# Minibinder designs against a VOC domain-containing protein

The target was a VOC domain-containing protein from the Terrabacteria group.

Target sequence: MKLNHLNLCVDDLSEARHFFETFFDFQFLEQKGKALLVMSDESGFILVLSDPKAFKGNKEVMYPEAFHIGFLVDTSNEVDQTYNRLVAGGIEIDKEPYTMRGSSYGFYFTVFNGLLIEVSCLDYREGKKVSKLNSNHQE

Starting binder: SEELKKIFKELIKQIKELVPSAELYRAFKLNNKAILIFLLESVSEEDIKEIKRKAKELGAKASFFPKKPSGGYEAIILFPLEEYEELTN

Predicted starting complex, target first:
Amino acid sequence: MKLNHLNLCVDDLSEARHFFETFFDFQFLEQKGKALLVMSDESGFILVLSDPKAFKGNKEVMYPEAFHIGFLVDTSNEVDQTYNRLVAGGIEIDKEPYTMRGSSYGFYFTVFNGLLIEVSCLDYREGKKVSKLNSNHQE
Amino acid sequence: SEELKKIFKELIKQIKELVPSAELYRAFKLNNKAILIFLLESVSEEDIKEIKRKAKELGAKASFFPKKPSGGYEAIILFPLEEYEELTN
């Protein structure tokens, strides 16, 4: 059994599509009218974007503070590059990448009315030696 | 706005004059800011600096990221706008 998909409610399908395509390498598969947009990542995981304004009960998108999604990348250099690309795309990120609980390296940011996203790598100190990370990415 | 469209067209033109292989890959709005993504198959360090200078003259910021080990780049052009209109016609 595998977790196969996520349906994520967003206020703007086009903006969210371009965001996930640009920064997280999702591929657009299909748009079903004005309500649903389907994407996949390289592994075949399905991301469905839905616009609640296209359904009965027209409700604003709201995320609980603790709700988040996480993207795992292979190396700390990829974490740093993802951080720098998001900043170049105008995303405000309060804290630069940092060591999380001594075994992972990453950062958090918010987008789309408070959607919390984590980008991290595991085992940067155990399975594969990488160059020492600069905790300050702003050059 | 029509002024913003003219600025985008001018920057695209200048980038293509410097790097003829440059391709406008994406144009979209994110958080009320305009973003242009260019793919460049081959670009020199001097051309990168010149593109950054030209973007700055038009009120934008250009950042470059390698796409492959051998010379291809992604350019992310950010326009810090107070107002933003849809980039698609």
């Amino acid at each position: 059994m595998k977790l196969n998909h996520l349906n994520l409610c967003v206020d703007d399908l086009s903006e969210a599509r371009h965001f996930f395509e640009t920064f997280f390498d999702f591929q657009f598969l299909e748009q079903k009218g004005k309500a649903l947009l389907v994407m996949s990542d390289e592994s075949g995981f399905i991301l469905v974007l839905s616009d609640p304004k296209a359904f009965k009960g027209n409700k604003e998108v709201m995320y609980p503070e603790a709700f988040h999604i996480g993207f795992l990348v292979d190396t700390s250099n990829e974490v740093d590059q993802t951080y720098n690309r998001l900043v170049a795309g105008g995303i405000e990120i309060d804290k630069e990448p940092y060591t999380m609980r001594g075994s992972s390296y990453g950062f958090y940011f918010t987008v789309f009315n408070g959607l919390l996203i984590e980008v991290s790598c595991l085992d940067y100190r155990e399975g594969k030696k990488v160059s020492k990370l600069n905790s300050n990415h702003q050059e | 706005s029509e002024e913003l469209k003219k600025i985008f067209k001018e920057l695209i033109k200048q980038i293509k004059e410097l790097v003829p292989s440059a391709e406008l890959y994406r144009a979209f709005k994110l958080n009320n800011k305009a973003i242009l993504i260019f793919l460049l198959e081959s670009v020199s360090e001097e051309d990168i600096k010149e593109i950054k200078r030209k973007a700055k003259e038009l009120g934008a910021k250009a950042s470059f990221f390698p796409k492959k080990p051998s010379g291809g780049y992604e350019a992310i052009i950010l326009f810090p706008l107070e107002e933003y209109e849809e980039l698609t016609n």

All structures and binding outcomes here were computed, and none was measured.

## Design 1: Phe28Tyr and Leu30Tyr

When Phe28Tyr and Leu30Tyr were made in the starting binder, predicted binding fell sharply. On the binder's first strand, Phe28 had rested against target His18 and Thr22, and Leu30 against target Glu15, Phe19 and Ile91. Tyr28 lost Thr22, while Tyr30 traded Phe19 for Phe112, hydrogen bonding to its backbone. Binder Asn31 also lost its backbone hydrogen bond to target Glu15. The larger, more polar side chains probably fitted this patch poorly.

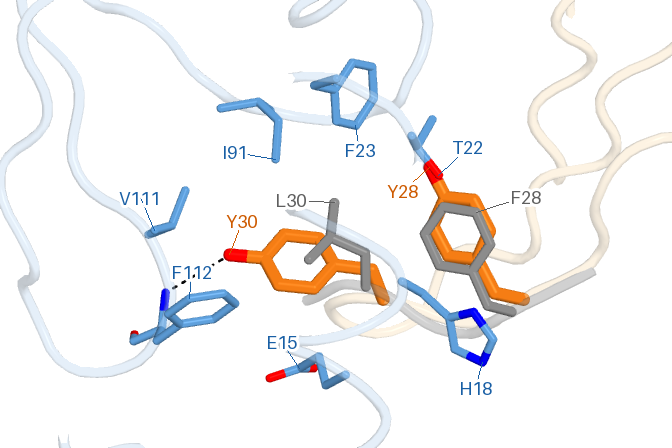
Leu30Tyr and Phe28Tyr near target Glu15, His18, Thr22 and Phe112, with old side chains gray, new ones orange and target residues blue. These views use one predicted model apiece and draw its polar contacts as dashes; some don't hold up in repeat predictions, and the text doesn't count them.

## Design 2: Phe28Gln and Leu78Glu

The model suggested that Phe28Gln with Leu78Glu left affinity far lower than before. Leu78, on the binder's fourth strand, had covered target Gly89 and Gly90. The new complex could not be placed reliably, but making both of these hydrophobic positions polar plausibly removed surface needed for docking.

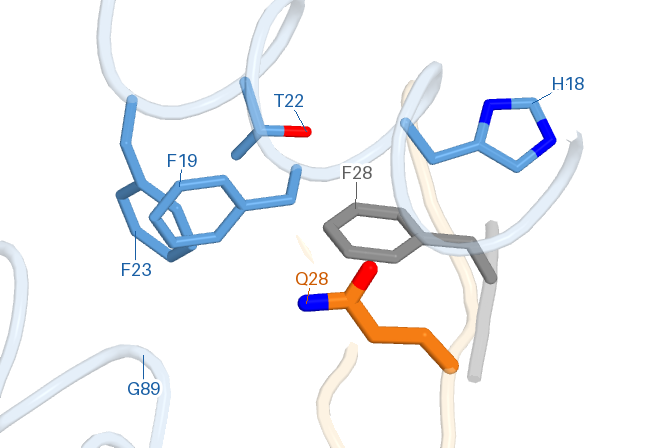
Phe28Gln with target His18, Phe19 and Thr22.

## Design 3: Phe28Arg, Ile37Val and Leu78Ile

Together, Phe28Arg, Ile37Val and Leu78Ile strongly disfavored predicted binding. Ile37, on the binder's second strand, had shared target Thr22 with Phe28. The docking was again too uncertain to interpret, although replacing a ring with a charge was chemically the most drastic change.

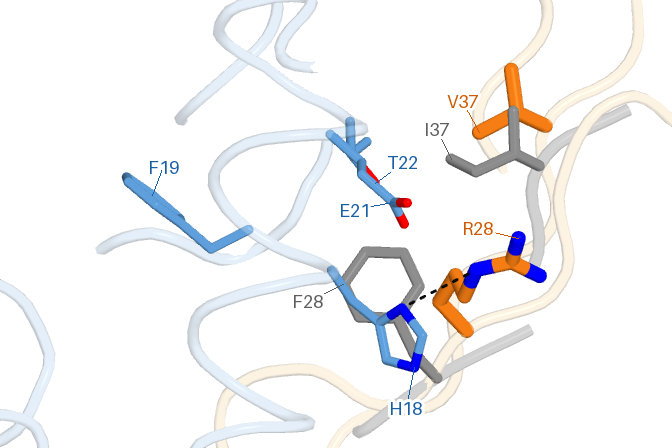
Phe28Arg and Ile37Val with target His18, Phe19 and Thr22.

## Design 4: Ala34Ser, Lys67Arg and Pro69Lys

The variant carrying Ala34Ser, Lys67Arg and Pro69Lys was predicted to be a stronger binder. Binder positions 34 and 67 had no lasting contact before or after. In a loop, Lys69 just reached target Glu42, which proline had not. Charge attraction may have helped, but so faint a contact did not settle the cause. All three mutations were carried forward in the new running best.

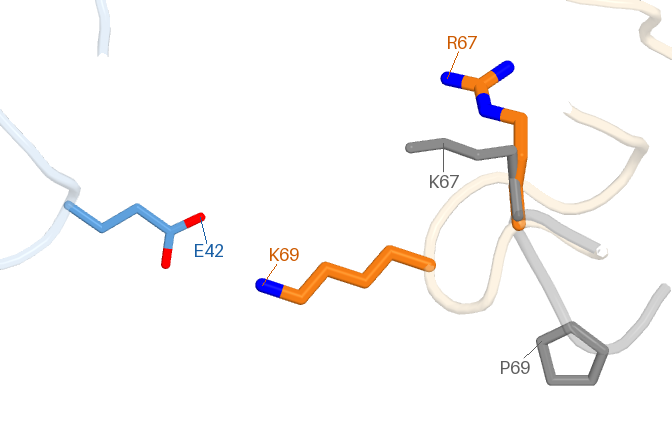
Pro69Lys and Lys67Arg with target Glu42, the old binder laid onto the new pose.

## Design 5: Arg26Trp, Leu30Ile and Glu74Tyr

With Arg26Trp, Leu30Ile and Glu74Tyr added to the running best, predicted binding dropped steeply. Binder Arg26 and Glu74 had formed salt bridges with target Glu21 and Arg85, respectively. Trp26 lay against target His18 instead, and Tyr74 only grazed target Asp25. Ile30 kept leucine's partners and added target Val111. Salt bridges appeared elsewhere, but apparently could not offset the lost pairs and the reduced packing of binder Phe28 and Ile76.

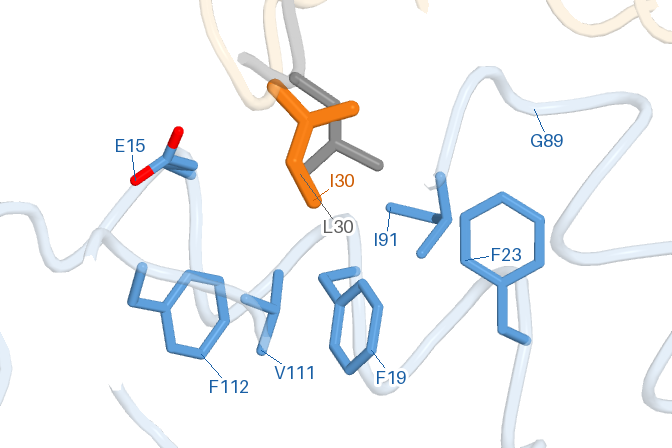
Leu30Ile with target Glu15, Phe19, Ile91 and Val111.

## Design 6: Leu30Lys and Phe65Trp

Modelling put affinity with Leu30Lys and Phe65Trp well below that of the running best. On the binder's third strand, Trp65 covered target Asn84, Arg85 and Ala88, as phenylalanine had. Lys30 formed a salt bridge with target Glu15 but left Phe19. The binder shifted, its Phe28 losing target His18 and Thr22 and its Asn31 losing Glu15. A charge seemed a poor substitute for leucine's nonpolar surface.

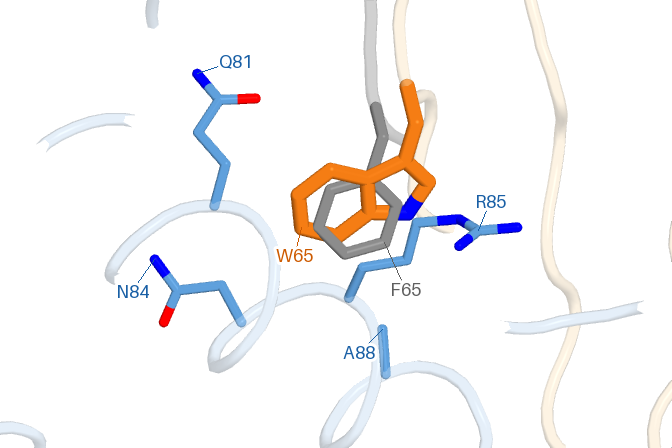
Phe65Trp with target Asn84, Arg85 and Ala88.

## Design 7: Phe8Met and Ile35Leu

The combination of Phe8Met and Ile35Leu favored predicted binding. Position 8, in the binder's first helix, stayed clear of the target. Leu35, on the second strand, sat against target Gly89 as isoleucine had, and binder Leu78 lost its contact with that glycine. The contacts did not explain the gain. Both mutations joined the running best.

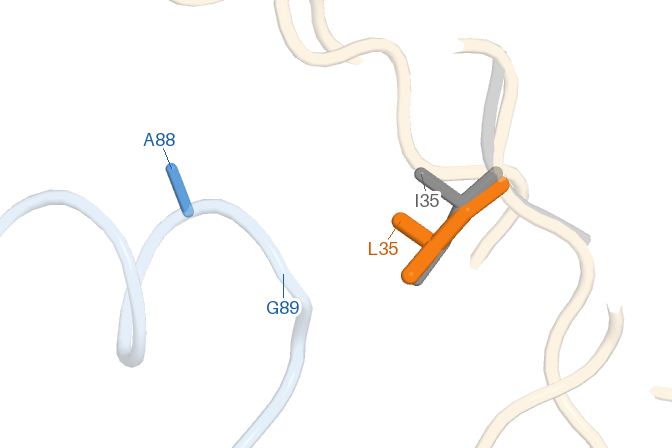
Ile35Leu with target Ala88 and Gly89.

## Design 8: Leu35Phe and Leu78Phe

As a variant of the running best, Leu35Phe with Leu78Phe was a much weaker binder in the model. Phe35 stayed on target Gly89, and Phe78 added Gly89 to its Gly90 contact. No contact loss explained the drop. Glycines let a partner approach the backbone closely, so two rings may have been too bulky there.

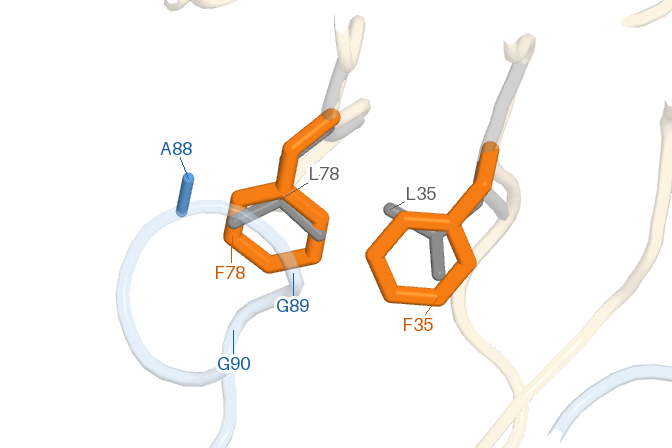
Leu78Phe and Leu35Phe with target Gly89 and Gly90.

## Design 9: Leu30Phe and Glu74Arg

On making Leu30Phe and Glu74Arg, computed binding went far down. Phe30 kept leucine's partners and added target Val111 and Phe112. Arg74 gave up target Arg85 for a salt bridge with Asp25 and a hydrogen bond to the Thr22 backbone. The charge reversal was a likely cost, though the larger ring could not be cleared.

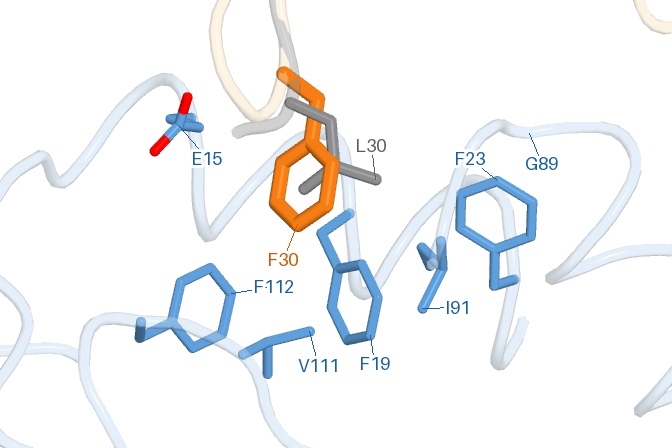
Leu30Phe with target Phe19, Ile91, Val111 and Phe112.

## Design 10: Phe28Gln and Asn31Tyr

The model indicated that Phe28Gln with Asn31Tyr left affinity much lower. In the running best, Phe28 touched target His18, Phe19 and Thr22, whereas Gln28 retained only His18. Tyr31, in a loop, kept the backbone hydrogen bond to target Glu15, reached Ile91 and Val111, and hydrogen bonded to the Phe112 backbone. These additions apparently did not replace the ring at 28.

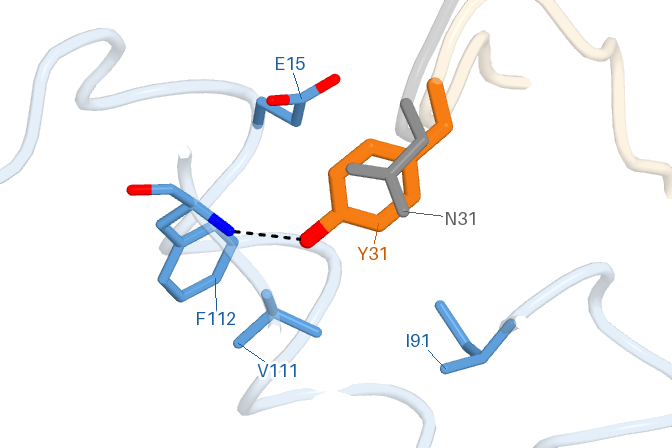
Asn31Tyr with target Glu15, Ile91, Val111 and Phe112.

## Design 11: Phe65Asp and Glu74Asp

Phe65Asp with Glu74Asp disfavored predicted binding. Asp74 preserved the salt bridge to target Arg85, and Asp65 paired with that arginine too. However, Asp65 no longer covered target Asn84 and Ala88, suggesting that extra charge did not repay the lost packing.

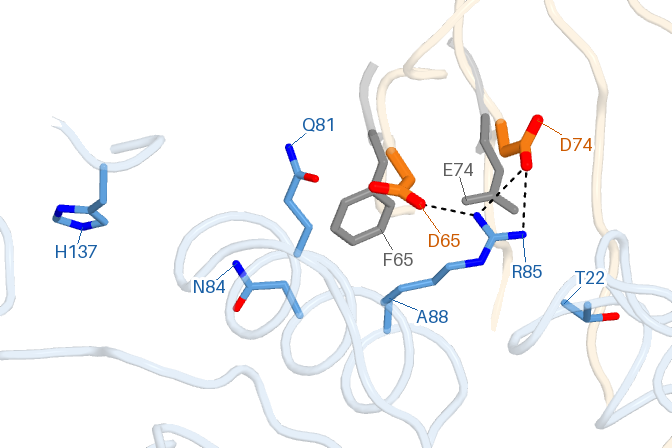
Phe65Asp and Glu74Asp with target Asn84, Arg85 and Ala88.

## Design 12: Phe65Arg, Pro66His and Glu74Gln

The variant with Phe65Arg, Pro66His and Glu74Gln was predicted to bind far more weakly. Arg65 left target Asn84 and Ala88 and brought positive charge close to Arg85, while neutral Gln74 merely brushed that arginine. His66 lost the backbone hydrogen bond that Pro66 had made with target Gln81. Repulsion and the lost interactions could all have contributed.

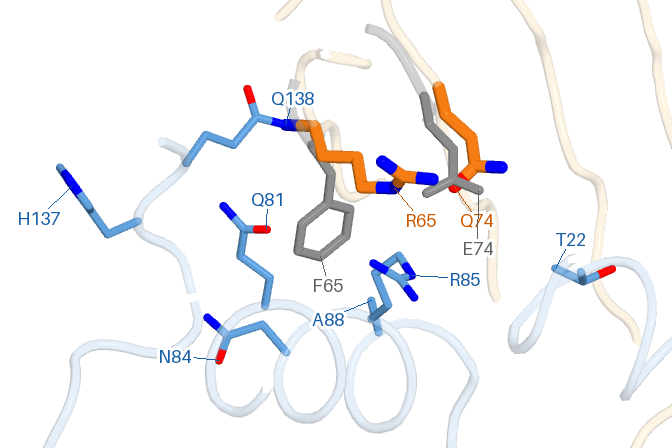
Phe65Arg and Glu74Gln with target Gln81, Asn84, Arg85 and Ala88.

## Design 13: Lys33Gly, Pro66Glu and Ile76Leu

When Lys33Gly, Pro66Glu and Ile76Leu were introduced, predicted binding went down. Gly33 lost lysine's faint touch on target Gly90, and Glu66 lost the backbone hydrogen bond to target Gln81. On the fourth strand, Leu76 kept target Ala88 but exchanged Arg85 for Phe23. Any of these changes might have been responsible.

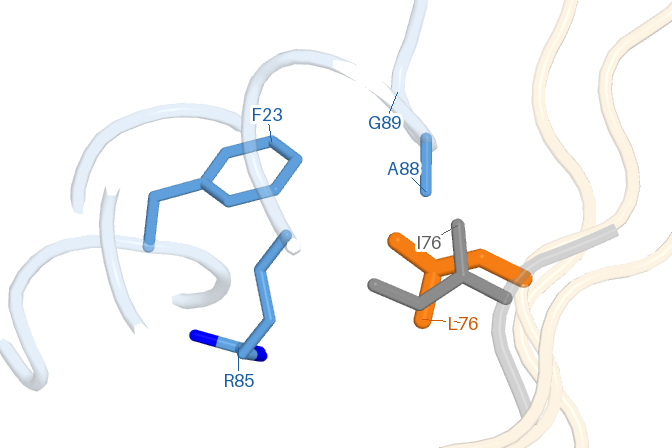
Ile76Leu with target Phe23, Arg85 and Ala88.

## Design 14: Leu30Arg and Leu78Glu

According to the model, Leu30Arg and Leu78Glu left affinity far below the running best. Arg30 kept target Ile91 and reached Gly90 but abandoned Glu15 and Phe19, while Glu78 moved from target Gly90 to Ala88. The binder was displaced, and its Arg26, Phe28 and Asn31 all lost contacts. As in design 6, a charge at 30 accompanied a shifted pose, suggesting that leucine helped seat the strand.

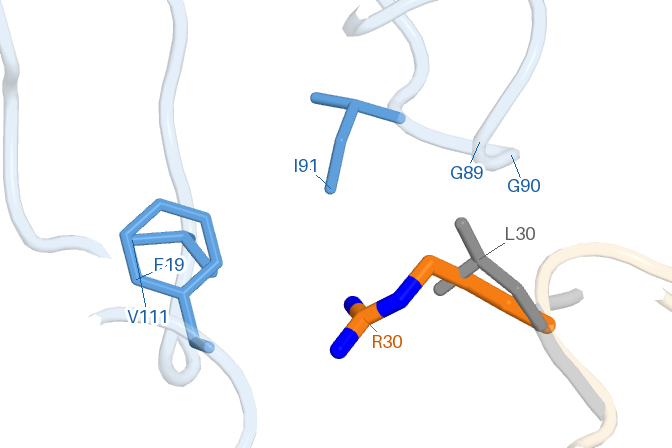
Leu30Arg with target Phe19, Gly90 and Ile91, the old binder laid onto the new pose.

## Design 15: Leu35Lys, Phe65Ile and Leu78Ser

Leu35Lys, Phe65Ile and Leu78Ser together weighed heavily against predicted binding. Ile65 kept phenylalanine's partners. Lys35 stayed on target Gly89 and hydrogen bonded to its backbone, while Ser78 left target Gly90 to bond with the Ala88 backbone. Polar groups pay to shed water, so these bonds may have been worth less than the leucines' packing.

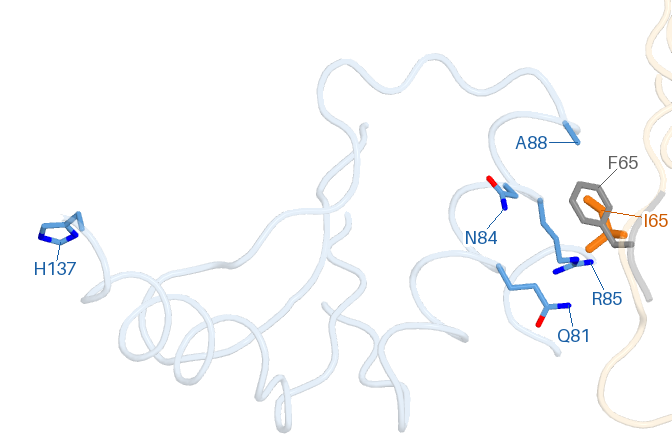
Phe65Ile with target Asn84, Arg85 and Ala88.

## Design 16: Lys29Gln and Glu74Arg

The Lys29Gln and Glu74Arg variant was a much weaker predicted binder than the running best. Binder position 29 only skimmed target Glu15 with either side chain. Arg74 again paired with target Asp25, but sat near the like-charged Arg85, and binder Arg26 came close to target Arg17. With design 9, this pointed to the charge reversal at 74 as the probable cause.

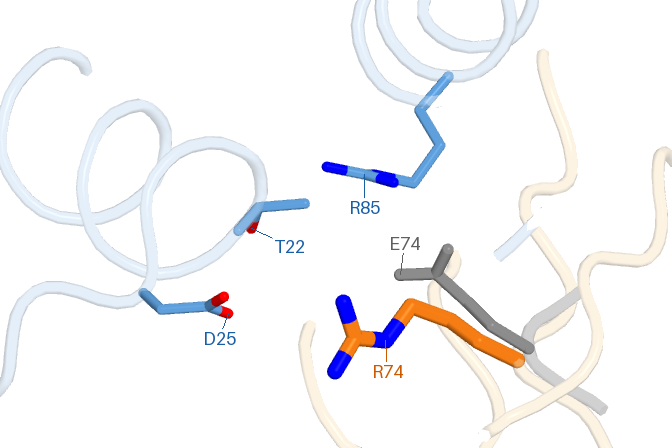
Glu74Arg with target Thr22, Asp25 and Arg85.

## Design 17: Phe28Leu and Glu74Asp

With Phe28Leu and Glu74Asp in place, modelled binding fell sharply. Asp74 retained the salt bridge to target Arg85, but Leu28 lost target Phe19 and Thr22, keeping only His18. Hydrophobicity alone seemed insufficient at 28, although the shorter acid may also have cost something.

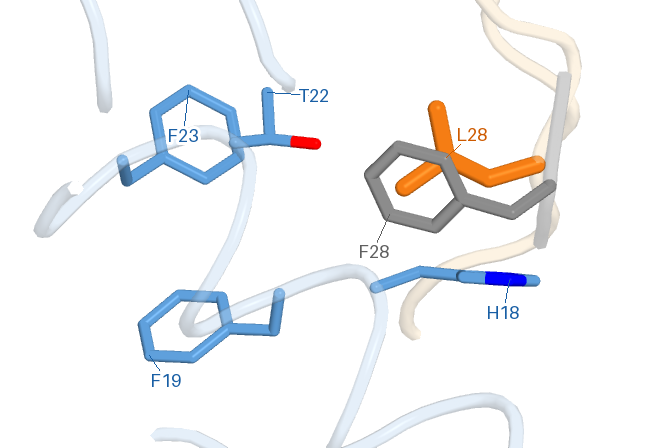
Phe28Leu with target His18, Phe19 and Thr22.

## Design 18: Phe28Leu, Lys68Arg and Leu78Met

The model suggested that Phe28Leu, Lys68Arg and Leu78Met left affinity lower than before. Leu28 again touched only target His18, and binder Leu30 lost target Glu15. Arg68, like the lysine, made only glancing contacts around target Gln81, and Met78 stayed on target Gly90. The milder loss than in design 17 might have reflected keeping binder Glu74, or new contacts such as binder Leu35 with target Phe23.

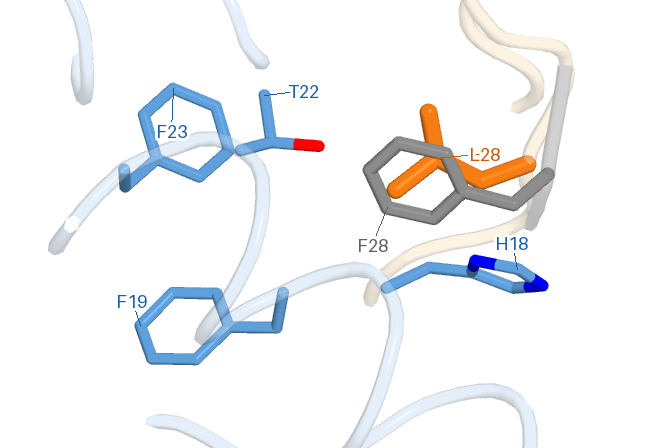
Phe28Leu with target His18, Phe19, Thr22 and Phe23.

## Design 19: Phe65Glu and Lys68Tyr

Phe65Glu with Lys68Tyr disfavored predicted binding. Tyr68 settled against target Glu78 and Gln81, which lysine had only skimmed. Glu65 kept target Arg85 but uncovered Asn84 and Ala88. As in design 11, an acid appeared unable to replace the ring's broad contact.

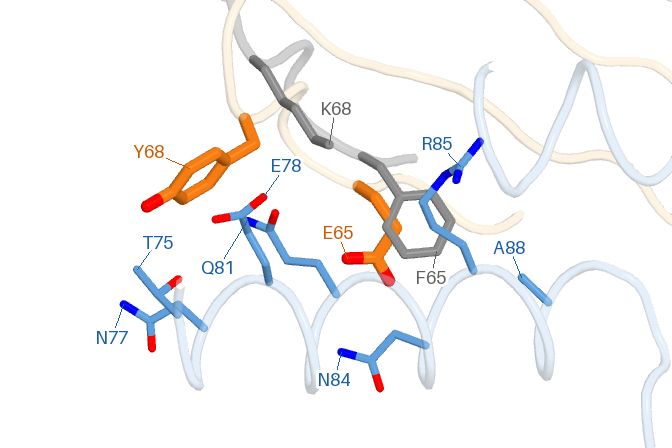
Phe65Glu and Lys68Tyr with target Glu78, Gln81, Asn84, Arg85 and Ala88.

## The overall best and what the predictions favored

Design 7 was the overall best, carrying Phe8Met, Ala34Ser, Ile35Leu, Lys67Arg and Pro69Lys. It was predicted to bind better than the start, with a confidently modelled interface.

Final binder: SEELKKIMKELIKQIKELVPSAELYRAFKLNNKSLLIFLLESVSEEDIKEIKRKAKELGAKASFFPRKKSGGYEAIILFPLEEYEELTN

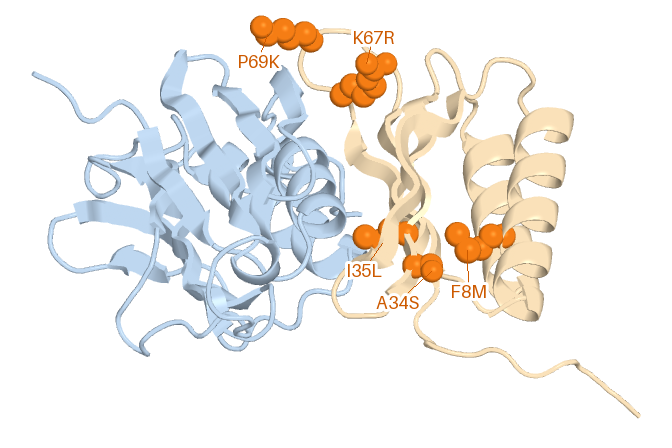
The final complex, with the target pale blue, the binder pale orange and side chains that differ from the start as orange spheres.

Mutations always came in groups, so preferences at single positions remained inferences. The predictions favored a hydrophobic strand face laid across the target's helices. On one side, binder Phe28 spanned target His18, Phe19 and Thr22, Leu30 met Phe19 and Ile91, and Ile37 met Thr22. On the other, binder Phe65 and Ile76 covered target Arg85 and Ala88, and medium aliphatic side chains, Leu35 and Leu78, suited target Gly89 and Gly90.

Around this core, the predictions favored matched charges: binder Arg26 with target Glu21, binder Glu74 with target Arg85, and binder Lys69 with target Glu42, a salt bridge in the final model. Backbone hydrogen bonds from binder Asn31 and Pro66 to target Glu15 and Gln81 completed the interface.

They disfavored replacing the phenylalanines at binder positions 28 and 65, putting charges or larger rings at 30, 35 or 78, and bringing positive charge near target Arg85. Extra contacts repeatedly failed to rescue designs that altered this core, while the predicted gains came with peripheral or conservative mutations.